# Redesigning an Antibody Fv against a Betaproteobacterial Transcription Factor

The target is a transcription factor from Betaproteobacteria, possibly shown as a single domain.

Target sequence: MTSPLPFEAEAAAQAWGRRVAIARKTRRWTLRDLAAKAGIGPNTAVQVERGDPQVGLGNWLRVFWALDLLDEFSRASRLSGDSVDAELLAERLPQRVRR

Starting antibody Fv, numbered sequentially along each chain: VH: QVQLVQSGAEVQKPGASVKVSCKASGYDFTESEINWVRQATGQGLEWMGWMLQYNGKTGYAQKFQGRVTLTRNTSISTAYMELTSLRSEDTAVYYCATYDDDSEEGIDAFVYWGQGTLVTVSS VL: DIQLTQSPSSLSASVGDSVTITCRASQGIGYYLAWYQQRPGKVPEVLIYAISSLLSGVPSRFSGSGSGTDFTLTISSLQPEDVATYYCQKFNRDHSTFGQGTRLEIK

Structures and outcomes here are all computed: each verdict rests on a predicted interface, not on a measured affinity.

## VH K57T

Q: The starting design is the first incumbent, the design every mutant is compared with until a better one replaces it. VH K57 sits in CDR-H2, where its side chain hydrogen-bonds to the backbone of target T26. Does VH K57T strengthen or weaken the complex with the target?

A: It weakens it, by prediction, and the incumbent stays. The model finds no reliable placement for T57, so there are no new contacts to read. A likely reason is reach: threonine is much shorter than lysine and may not get to T26.

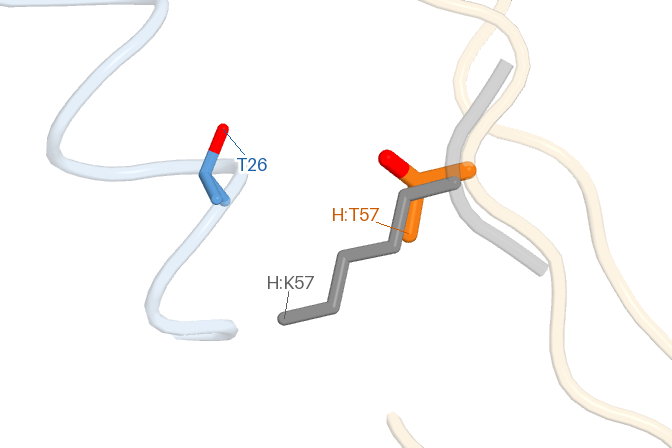
Close-up of VH K57T, with the old side chain in gray, the new one in orange and target residue T26 in blue. Dashes in these pictures mark polar contacts in a single prediction; the text counts only contacts that most of the models share.

## VH E31P + Y54R + Y99F

Q: Three VH changes arrive together. In CDR-H1, the backbone of E31 hydrogen-bonds to target K25. In CDR-H2, Y54 packs against target I22. In CDR-H3, Y99 only grazes target R28. Explain how VH E31P + Y54R + Y99F changes binding to the target.

A: It is predicted to erode binding, and by a large margin, so the incumbent stays. None of the three new residues gets a trustworthy position. One plausible factor is charge, since R54 brings a positive side chain to a site already crowded with arginine and lysine. The changes came as a group, though, and the blame can't be divided among them.

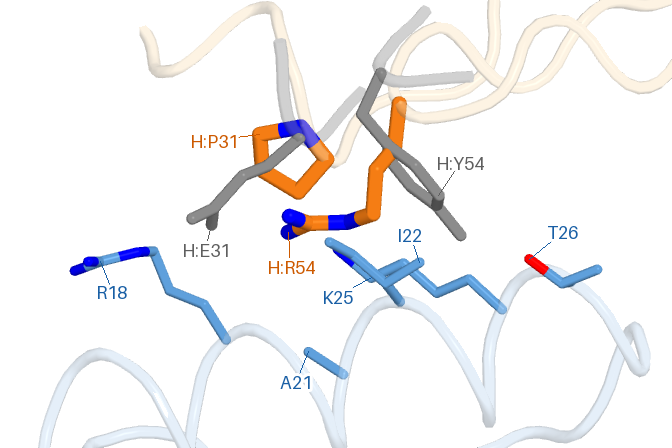
Close-up of VH E31P and Y54R, the mutant laid onto the earlier design's pose, with target residues R18, A21, I22, K25 and T26.

## VH N55Q + D102W

Q: VH N55, in CDR-H2, hydrogen-bonds to target T26. VH D102, in CDR-H3, forms a salt bridge with target K25. Thinking about VH N55Q + D102W for the binder. Worth it?

A: Not for binding; no real change is predicted, and the incumbent stays. Q55 keeps the hydrogen bond to T26 and packs on it too, while W102 merely brushes target R50. The whole pose shifts. VH D101 now forms a salt bridge with K25 but loses its backbone hydrogen bond to R24, VH D108 packs on T30, and VL Y31 packs on R32. VH E104 lets go of P42, and VL R93 of T30. Perhaps D101 makes up for D102, because K25 still has an acidic partner.

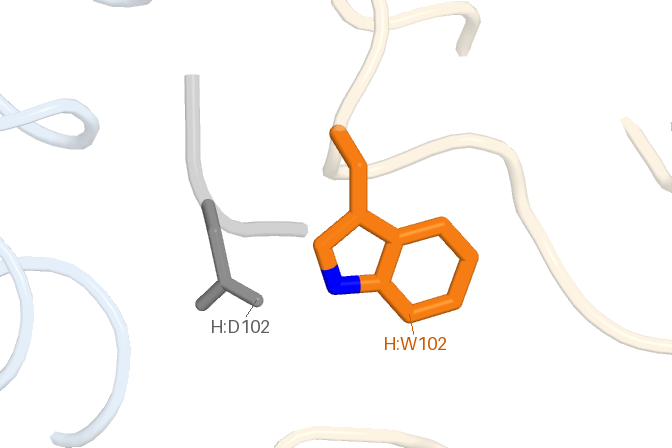
Close-up of VH D102W, the old binder laid onto the new pose; no target residue is close enough to be drawn.

## VH E33L

Q: VH E33, in CDR-H1, forms a salt bridge with target R28. Does VH E33L reduce binding to the target?

A: Yes, it is predicted to reduce it severely, and the incumbent stays. The model can't place L33 with confidence. The likely trouble is polarity: a bulky, greasy side chain takes the place of an acid beside a charged arginine. This change was made alone, so the result belongs to position 33.

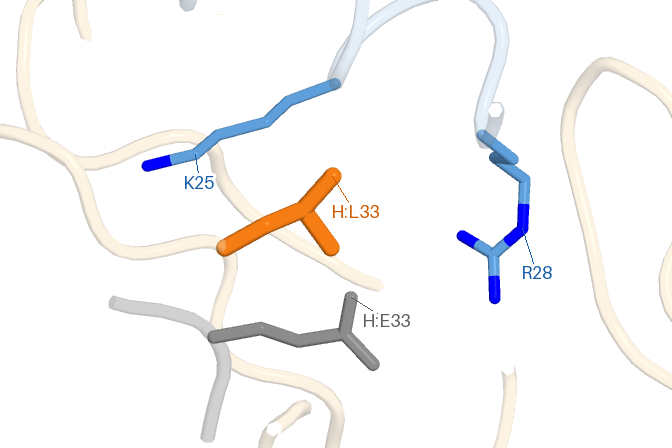
Close-up of VH E33L, with target residues K25 and R28.

## VL R93T

Q: VL R93 is in CDR-L3. Its backbone hydrogen-bonds to target R28, and its side chain packs on R28 and T30. Evaluate how VL R93T affects this binder compared with the incumbent.

A: It probably underperforms the incumbent, which stays. T93 has no dependable modelled position. Size offers a reasonable explanation, as threonine has far less side chain than arginine to lay across R28 and T30.

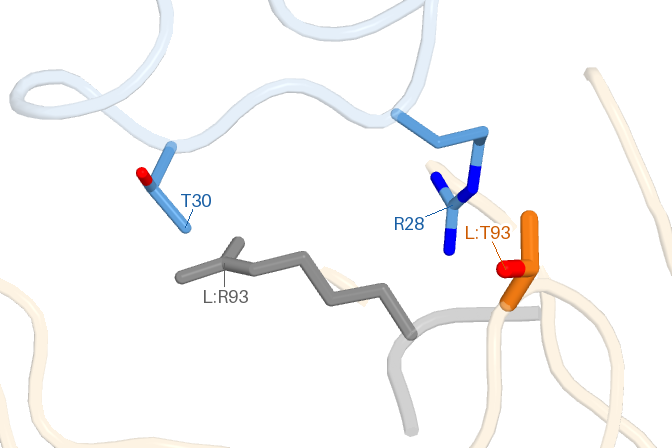
Close-up of VL R93T, the mutant laid onto the earlier design's pose, with target residues R28 and T30.

## VH L52F + Y54F + E104R

Q: Two of these changes are in CDR-H2, where VH L52 packs on target K25 and VH Y54 on target I22. The third is in CDR-H3, where VH E104 packs on target P42. Tell me if VH L52F + Y54F + E104R compromises binding.

A: It doesn't; it is predicted to strengthen it, and this mutant becomes the incumbent. F52 covers both K25 and T26, F54 still packs on I22, and R104 packs on R50 while its backbone hydrogen-bonds there. The pose shifts: VH D108 now packs on T30, and VL Y31 packs on R32 and hydrogen-bonds to D33. In exchange, VH N55 and K57 lose their bonds to T26, and D101 its bond to R24. The broader aromatic surface of F52 may help, but the three changes were never separated.

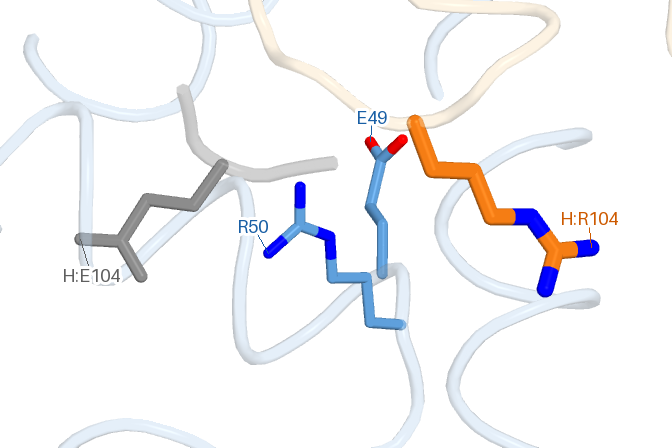
Close-up of VH E104R, the old binder laid onto the new pose, with target residues E49 and R50.

## VH D108Q

Q: In the new incumbent, VH D108 of CDR-H3 packs on target T30. Does VH D108Q strengthen or weaken the complex with the target?

A: It is predicted to weaken it, so the incumbent stays. Q108 holds no lasting contact. VL Y31 loses R32 and D33, and VL Y32 loses D33. There are gains, with VH D101 bonding to R24 through its backbone and D102 forming a salt bridge with R24, but D102 also comes close to the like-charged E49. Glutamine is neutral, so the likely cost is one negative charge fewer against a strongly positive surface.

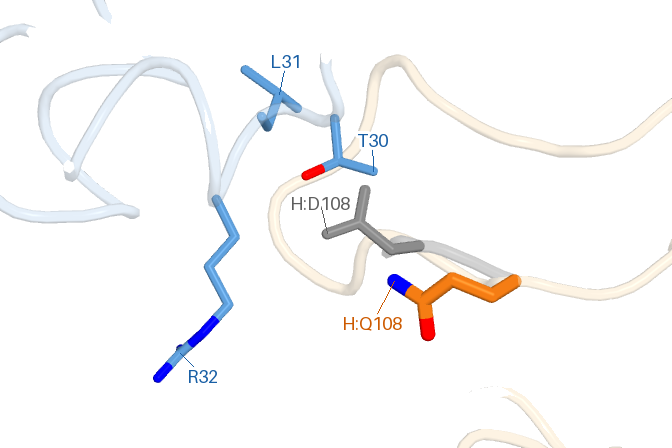
Close-up of VH D108Q, with target residues T30, L31 and R32.

## VH T30S + D108P + VL R93S

Q: VH T30, in CDR-H1, has no steady contact with the target. VH D108 packs on target T30. VL R93 packs on target R28 and W29 and hydrogen-bonds to R28 through its backbone, though its charge lies close to that of R24. Explain how VH T30S + D108P + VL R93S changes binding to the target.

A: It is expected to erode binding, and the incumbent stays. S30 remains without contact, P108 just skims T30, and S93 only grazes R27 and R28. VL D94 loses its packing and salt bridge with R28, and VL Y31 its bond to D33. VH E31 gains packing on I22, and N55 and K57 regain their hydrogen bonds to T26, evidently without making up the loss. Proline and serine both give up much of the old side chain's contact, but this mutant can't say which matters more.

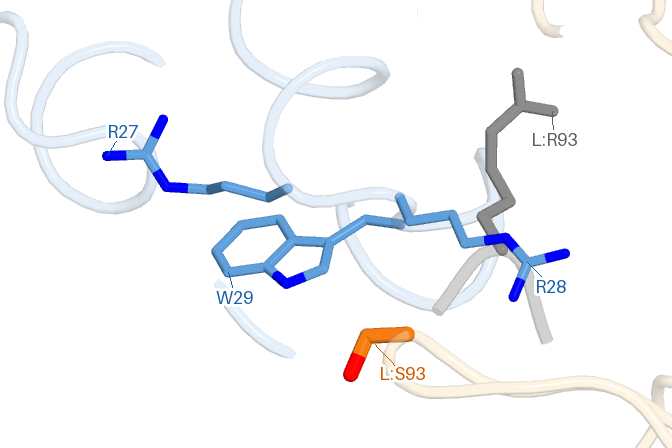
Close-up of VL R93S, the old binder laid onto the new pose, with target residues R27, R28 and W29.

## VH D28E + VL R93V

Q: VH D28, in CDR-H1, doesn't steadily touch the target. VL R93 has the contacts just described: R28 and W29, with R24 uncomfortably near. Thinking about VH D28E + VL R93V for the binder. Worth it?

A: Probably not; binding is predicted to fall a long way, and the incumbent stays. Neither E28 nor V93 is placed reliably. Valine is short and nonpolar, so it probably can't replace arginine's long reach over R28 and W29. The pairing with D28E leaves some doubt about how much of the fall is its doing.

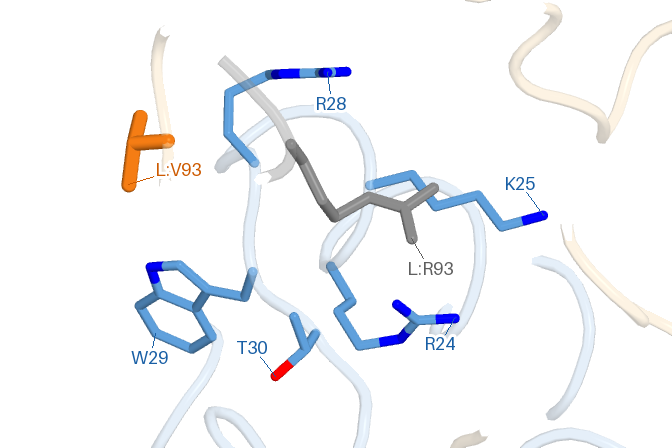
Close-up of VL R93V, the mutant laid onto the earlier design's pose, with target residues R24, K25, R28, W29 and T30.

## VH E33A

Q: VH E33 still forms its salt bridge with target R28. Does VH E33A reduce binding to the target?

A: No, binding is predicted to hold at about the same level, and the incumbent stays. A33 scarcely meets R28, and the pose shifts. VH E31 now packs on I22 and forms a salt bridge with K25, and D101 bonds to R24 through its backbone. VH D108 loses T30, and VL Y31 loses R32 and D33. Alanine drops the charge, as leucine did, but adds little greasy bulk beside R28, which may be why it is tolerated. The new salt bridge from E31 may also compensate.

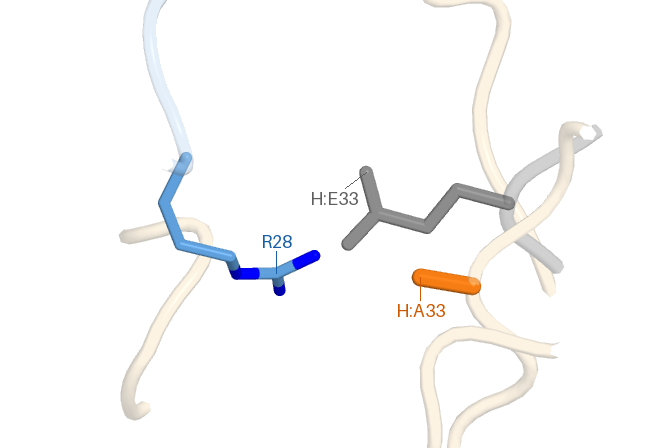
Close-up of VH E33A, with target residue R28.

## VH F52G + F54I

Q: Both residues are in CDR-H2. VH F52 packs on target K25 and T26, and VH F54 packs on target I22. Evaluate how VH F52G + F54I affects this binder compared with the incumbent.

A: It probably underperforms the incumbent by a wide margin, and the incumbent stays. The model commits to no position for G52 or I54. The inference is loss of surface: glycine has no side chain to pack with, and isoleucine lacks an aromatic ring. Which of the two hurts more is unresolved.

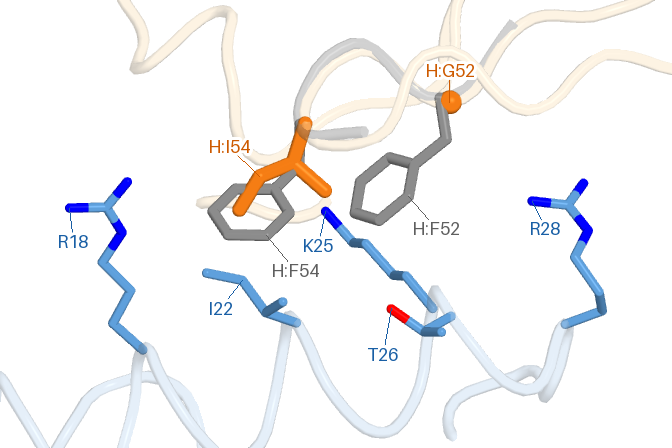
Close-up of VH F52G and F54I, the mutant laid onto the earlier design's pose, with target residues R18, I22, K25, T26 and R28.

## VH E33D

Q: Position 33 again, with the salt bridge from VH E33 to target R28 in place. Tell me if VH E33D compromises binding.

A: It doesn't; it is predicted to strengthen it, and this mutant is the new incumbent. D33 keeps the salt bridge with R28. Elsewhere, VH E31 packs on I22 and D108 forms a salt bridge with R32, while VL D94 gives up its salt bridge with R28. Aspartate preserves the negative charge in a shorter side chain, which seems to suit this spot. The change stands alone, so the gain can be credited to it.

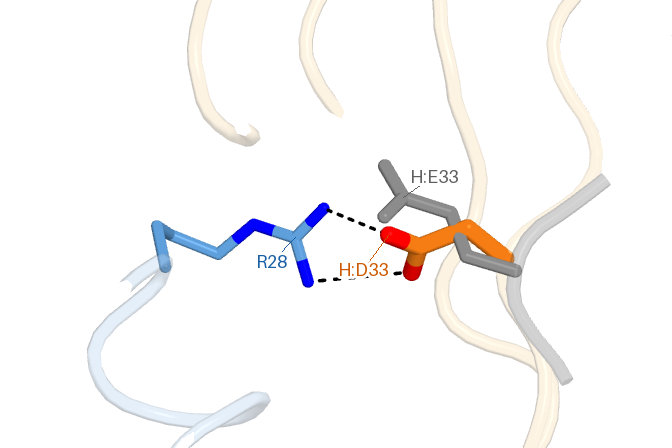
Close-up of VH E33D, with target residue R28.

## VH D33M + G106I + VL Y49W

Q: VH D33 forms the salt bridge with target R28. VH G106, in CDR-H3, lightly touches target L31 and V46. VL Y49, a framework residue, lightly touches target R32. Does VH D33M + G106I + VL Y49W strengthen or weaken the complex with the target?

A: It is predicted to weaken it greatly, and the incumbent stays. None of the three new side chains has a believable position. Methionine, like leucine before it, sets a greasy chain where R28 had an acid, a probable contributor. The shares of I106 and W49 remain unknown.

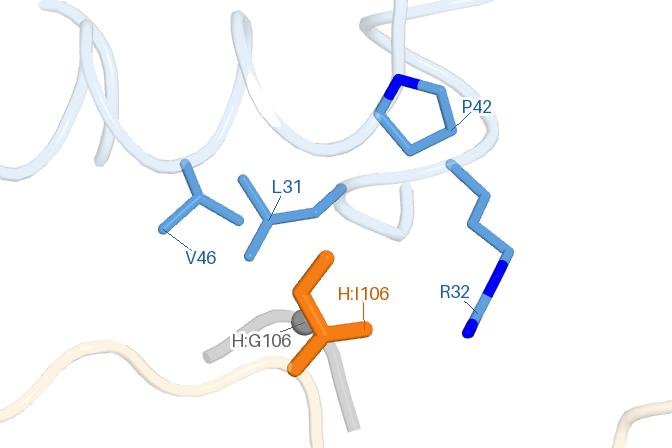
Close-up of VH G106I, with target residues L31, R32, P42 and V46.

## VL S53W

Q: VL S53, in CDR-L2, just reaches target R32. Explain how VL S53W changes binding to the target.

A: It leaves predicted binding about as it is, and the incumbent stays. W53 does pack on R32, as a large aromatic side chain can. The added contact brings no predicted gain, and the contacts don't show why.

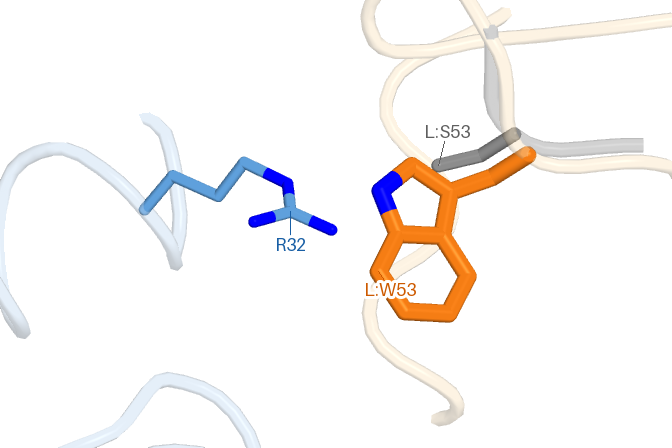
Close-up of VL S53W, with target residue R32.

## VH F54Y + G106A

Q: VH F54 packs on target I22, and VH G106 lightly touches target L31 and V46. Thinking about VH F54Y + G106A for the binder. Worth it?

A: Probably, yes. A gain in binding is predicted, and this mutant takes over as the incumbent. Y54 still packs on I22. A106 packs on L31, and its backbone hydrogen-bonds to R32. VH D101 stops packing on K25, and VL R93 on W29. Alanine's small nonpolar side chain plausibly suits L31, though the credit is shared with the return of tyrosine at 54.

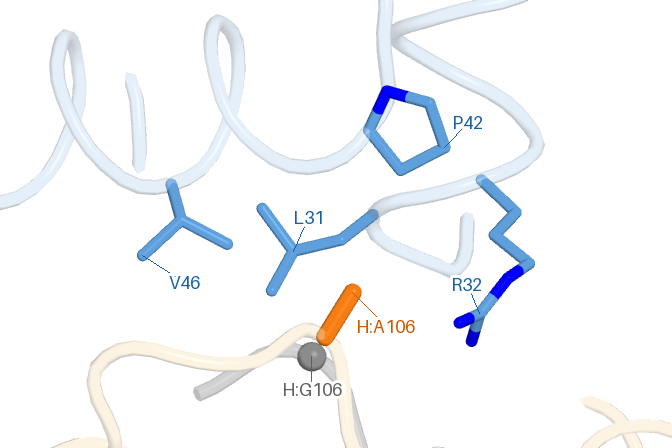
Close-up of VH G106A, with target residues L31, R32, P42 and V46.

## VL Y32N + R93Q

Q: VL Y32, in CDR-L1, packs on target T30 and D33 and hydrogen-bonds to D33. VL R93 now packs on target K25, R28 and T30 and bonds to R28 through its backbone, with the like charges of R24 and K25 nearby. Does VL Y32N + R93Q reduce binding to the target?

A: Yes, it is predicted to reduce it heavily, so the incumbent stays. N32 hydrogen-bonds to T30 and D33 and packs on T30, but Q93 packs only on W29. VH N55 and K57 recover their contacts with T26. Against that, VH D33 loses its salt bridge with R28, VH E31 its packing on I22, and VL Y31 its bond to T30. The weakened hold on R28, from both chains, is the likeliest cause, with the two changes not separable.

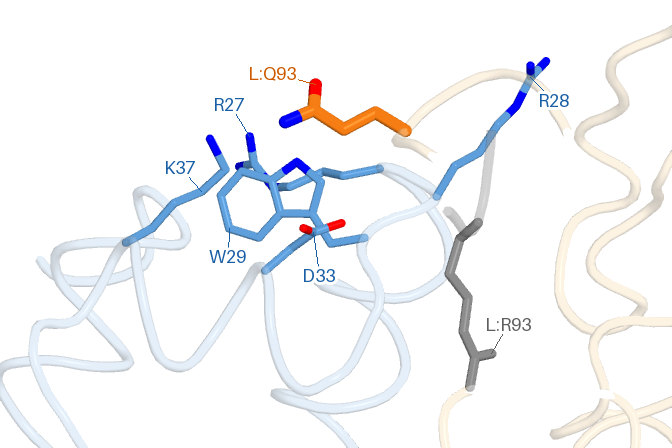
Close-up of VL R93Q, the old binder laid onto the new pose, with target residues R27, R28, W29, D33 and K37.

## VH E31D + VL F91D

Q: VH E31 packs on target R18 and I22, forms a salt bridge with R18, and hydrogen-bonds to K25 through its backbone. VL F91, in CDR-L3, barely meets target T30. Evaluate how VH E31D + VL F91D affects this binder compared with the incumbent.

A: It probably outperforms the incumbent and replaces it. D31 keeps every contact E31 had, and D91 has no steady contact. VH D108 trades its salt bridge with R32 for a side-chain hydrogen bond to the backbone of L31. VL R93 moves its packing from R28 to W29, and VH R104 stops packing on R50. The contacts don't clearly account for the gain. An additional negative charge near a positive surface may help, but that is a guess about a paired change.

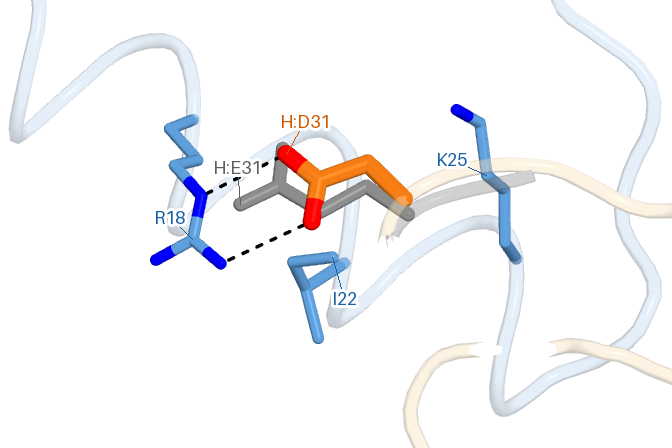
Close-up of VH E31D, with target residues R18, I22 and K25.

## VL Y31H

Q: VL Y31, in CDR-L1, hydrogen-bonds to target T30 and D33, including the backbone of D33, and packs on R32. Tell me if VL Y31H compromises binding.

A: No, binding is predicted to stay intact, at about the same level, and the incumbent stays. H31 makes no steady contact, and the one gain is VH R104 packing on R50. So many contacts lost at so little predicted cost suggests that Y31 contributes less than its contacts imply.

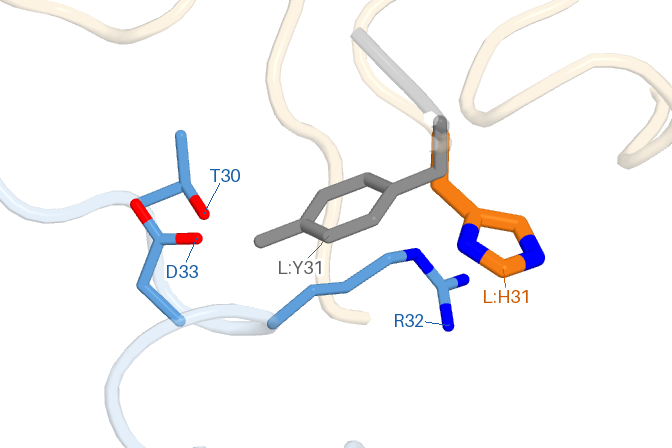
Close-up of VL Y31H, with target residues T30, R32 and D33.

## The best design

The overall best is the mutant that introduced VH E31D + VL F91D. It is predicted to be far better than the starting design, from which it differs by VH E31D, E33D, L52F, E104R and G106A, and VL F91D. VH position 54 is tyrosine again, as at the start.

Final design: VH: QVQLVQSGAEVQKPGASVKVSCKASGYDFTDSDINWVRQATGQGLEWMGWMFQYNGKTGYAQKFQGRVTLTRNTSISTAYMELTSLRSEDTAVYYCATYDDDSREAIDAFVYWGQGTLVTVSS VL: DIQLTQSPSSLSASVGDSVTITCRASQGIGYYLAWYQQRPGKVPEVLIYAISSLLSGVPSRFSGSGSGTDFTLTISSLQPEDVATYYCQKDNRDHSTFGQGTRLEIK

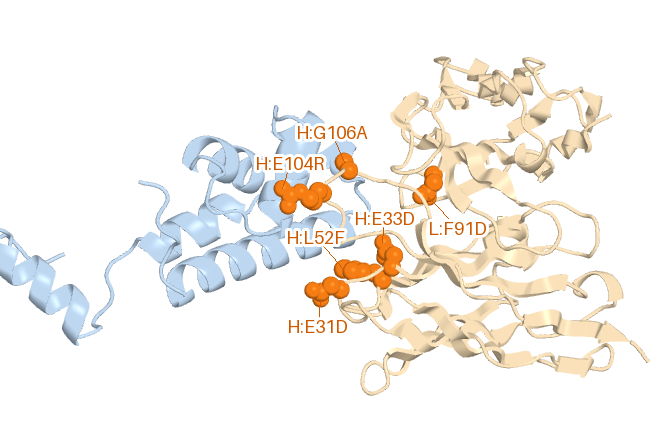
The whole final complex, with the target in pale blue, the binder in pale orange, and the side chains that differ from the start as orange spheres.

## What this target wants from a binder

The predictions favor acids facing the target's arginines and lysines. At VH 33, aspartate does best and glutamate works. Alanine is tolerated, but leucine is badly disfavored, as is methionine within a group of changes. At VH 31, aspartate keeps the contacts with R18, I22 and K25, although its gain came alongside VL F91D. At VH 108, aspartate is preferred: glutamine alone is worse, and proline is worse in company.

CDR-H2 favors aromatic side chains, with phenylalanine at VH 52 over K25, T26 and I22, and tyrosine or phenylalanine at VH 54 on I22. Glycine and isoleucine there, tried together, are costly. Lysine at VH 57 beats threonine in the starting design, but its bond to T26 is absent from the final one, where its value is untested.

VL 93 calls for arginine, despite the like charges nearby. Threonine alone is worse, and serine, valine and glutamine each appear in losing groups. At VH 106, small alanine looks suitable against L31 and P42, while bulky isoleucine appears only in a mutant that fares badly. Arginine at VH 104 arrived with a gain but lies near the like-charged R50, so its own worth is uncertain.

What to avoid, then, is greasy bulk facing R28, lost aromatic surface in CDR-H2, and a shortened side chain at VL 93. New contacts aren't enough by themselves: tryptophan at VL 53 gains one without predicted benefit, and histidine at VL 31 loses several without predicted harm.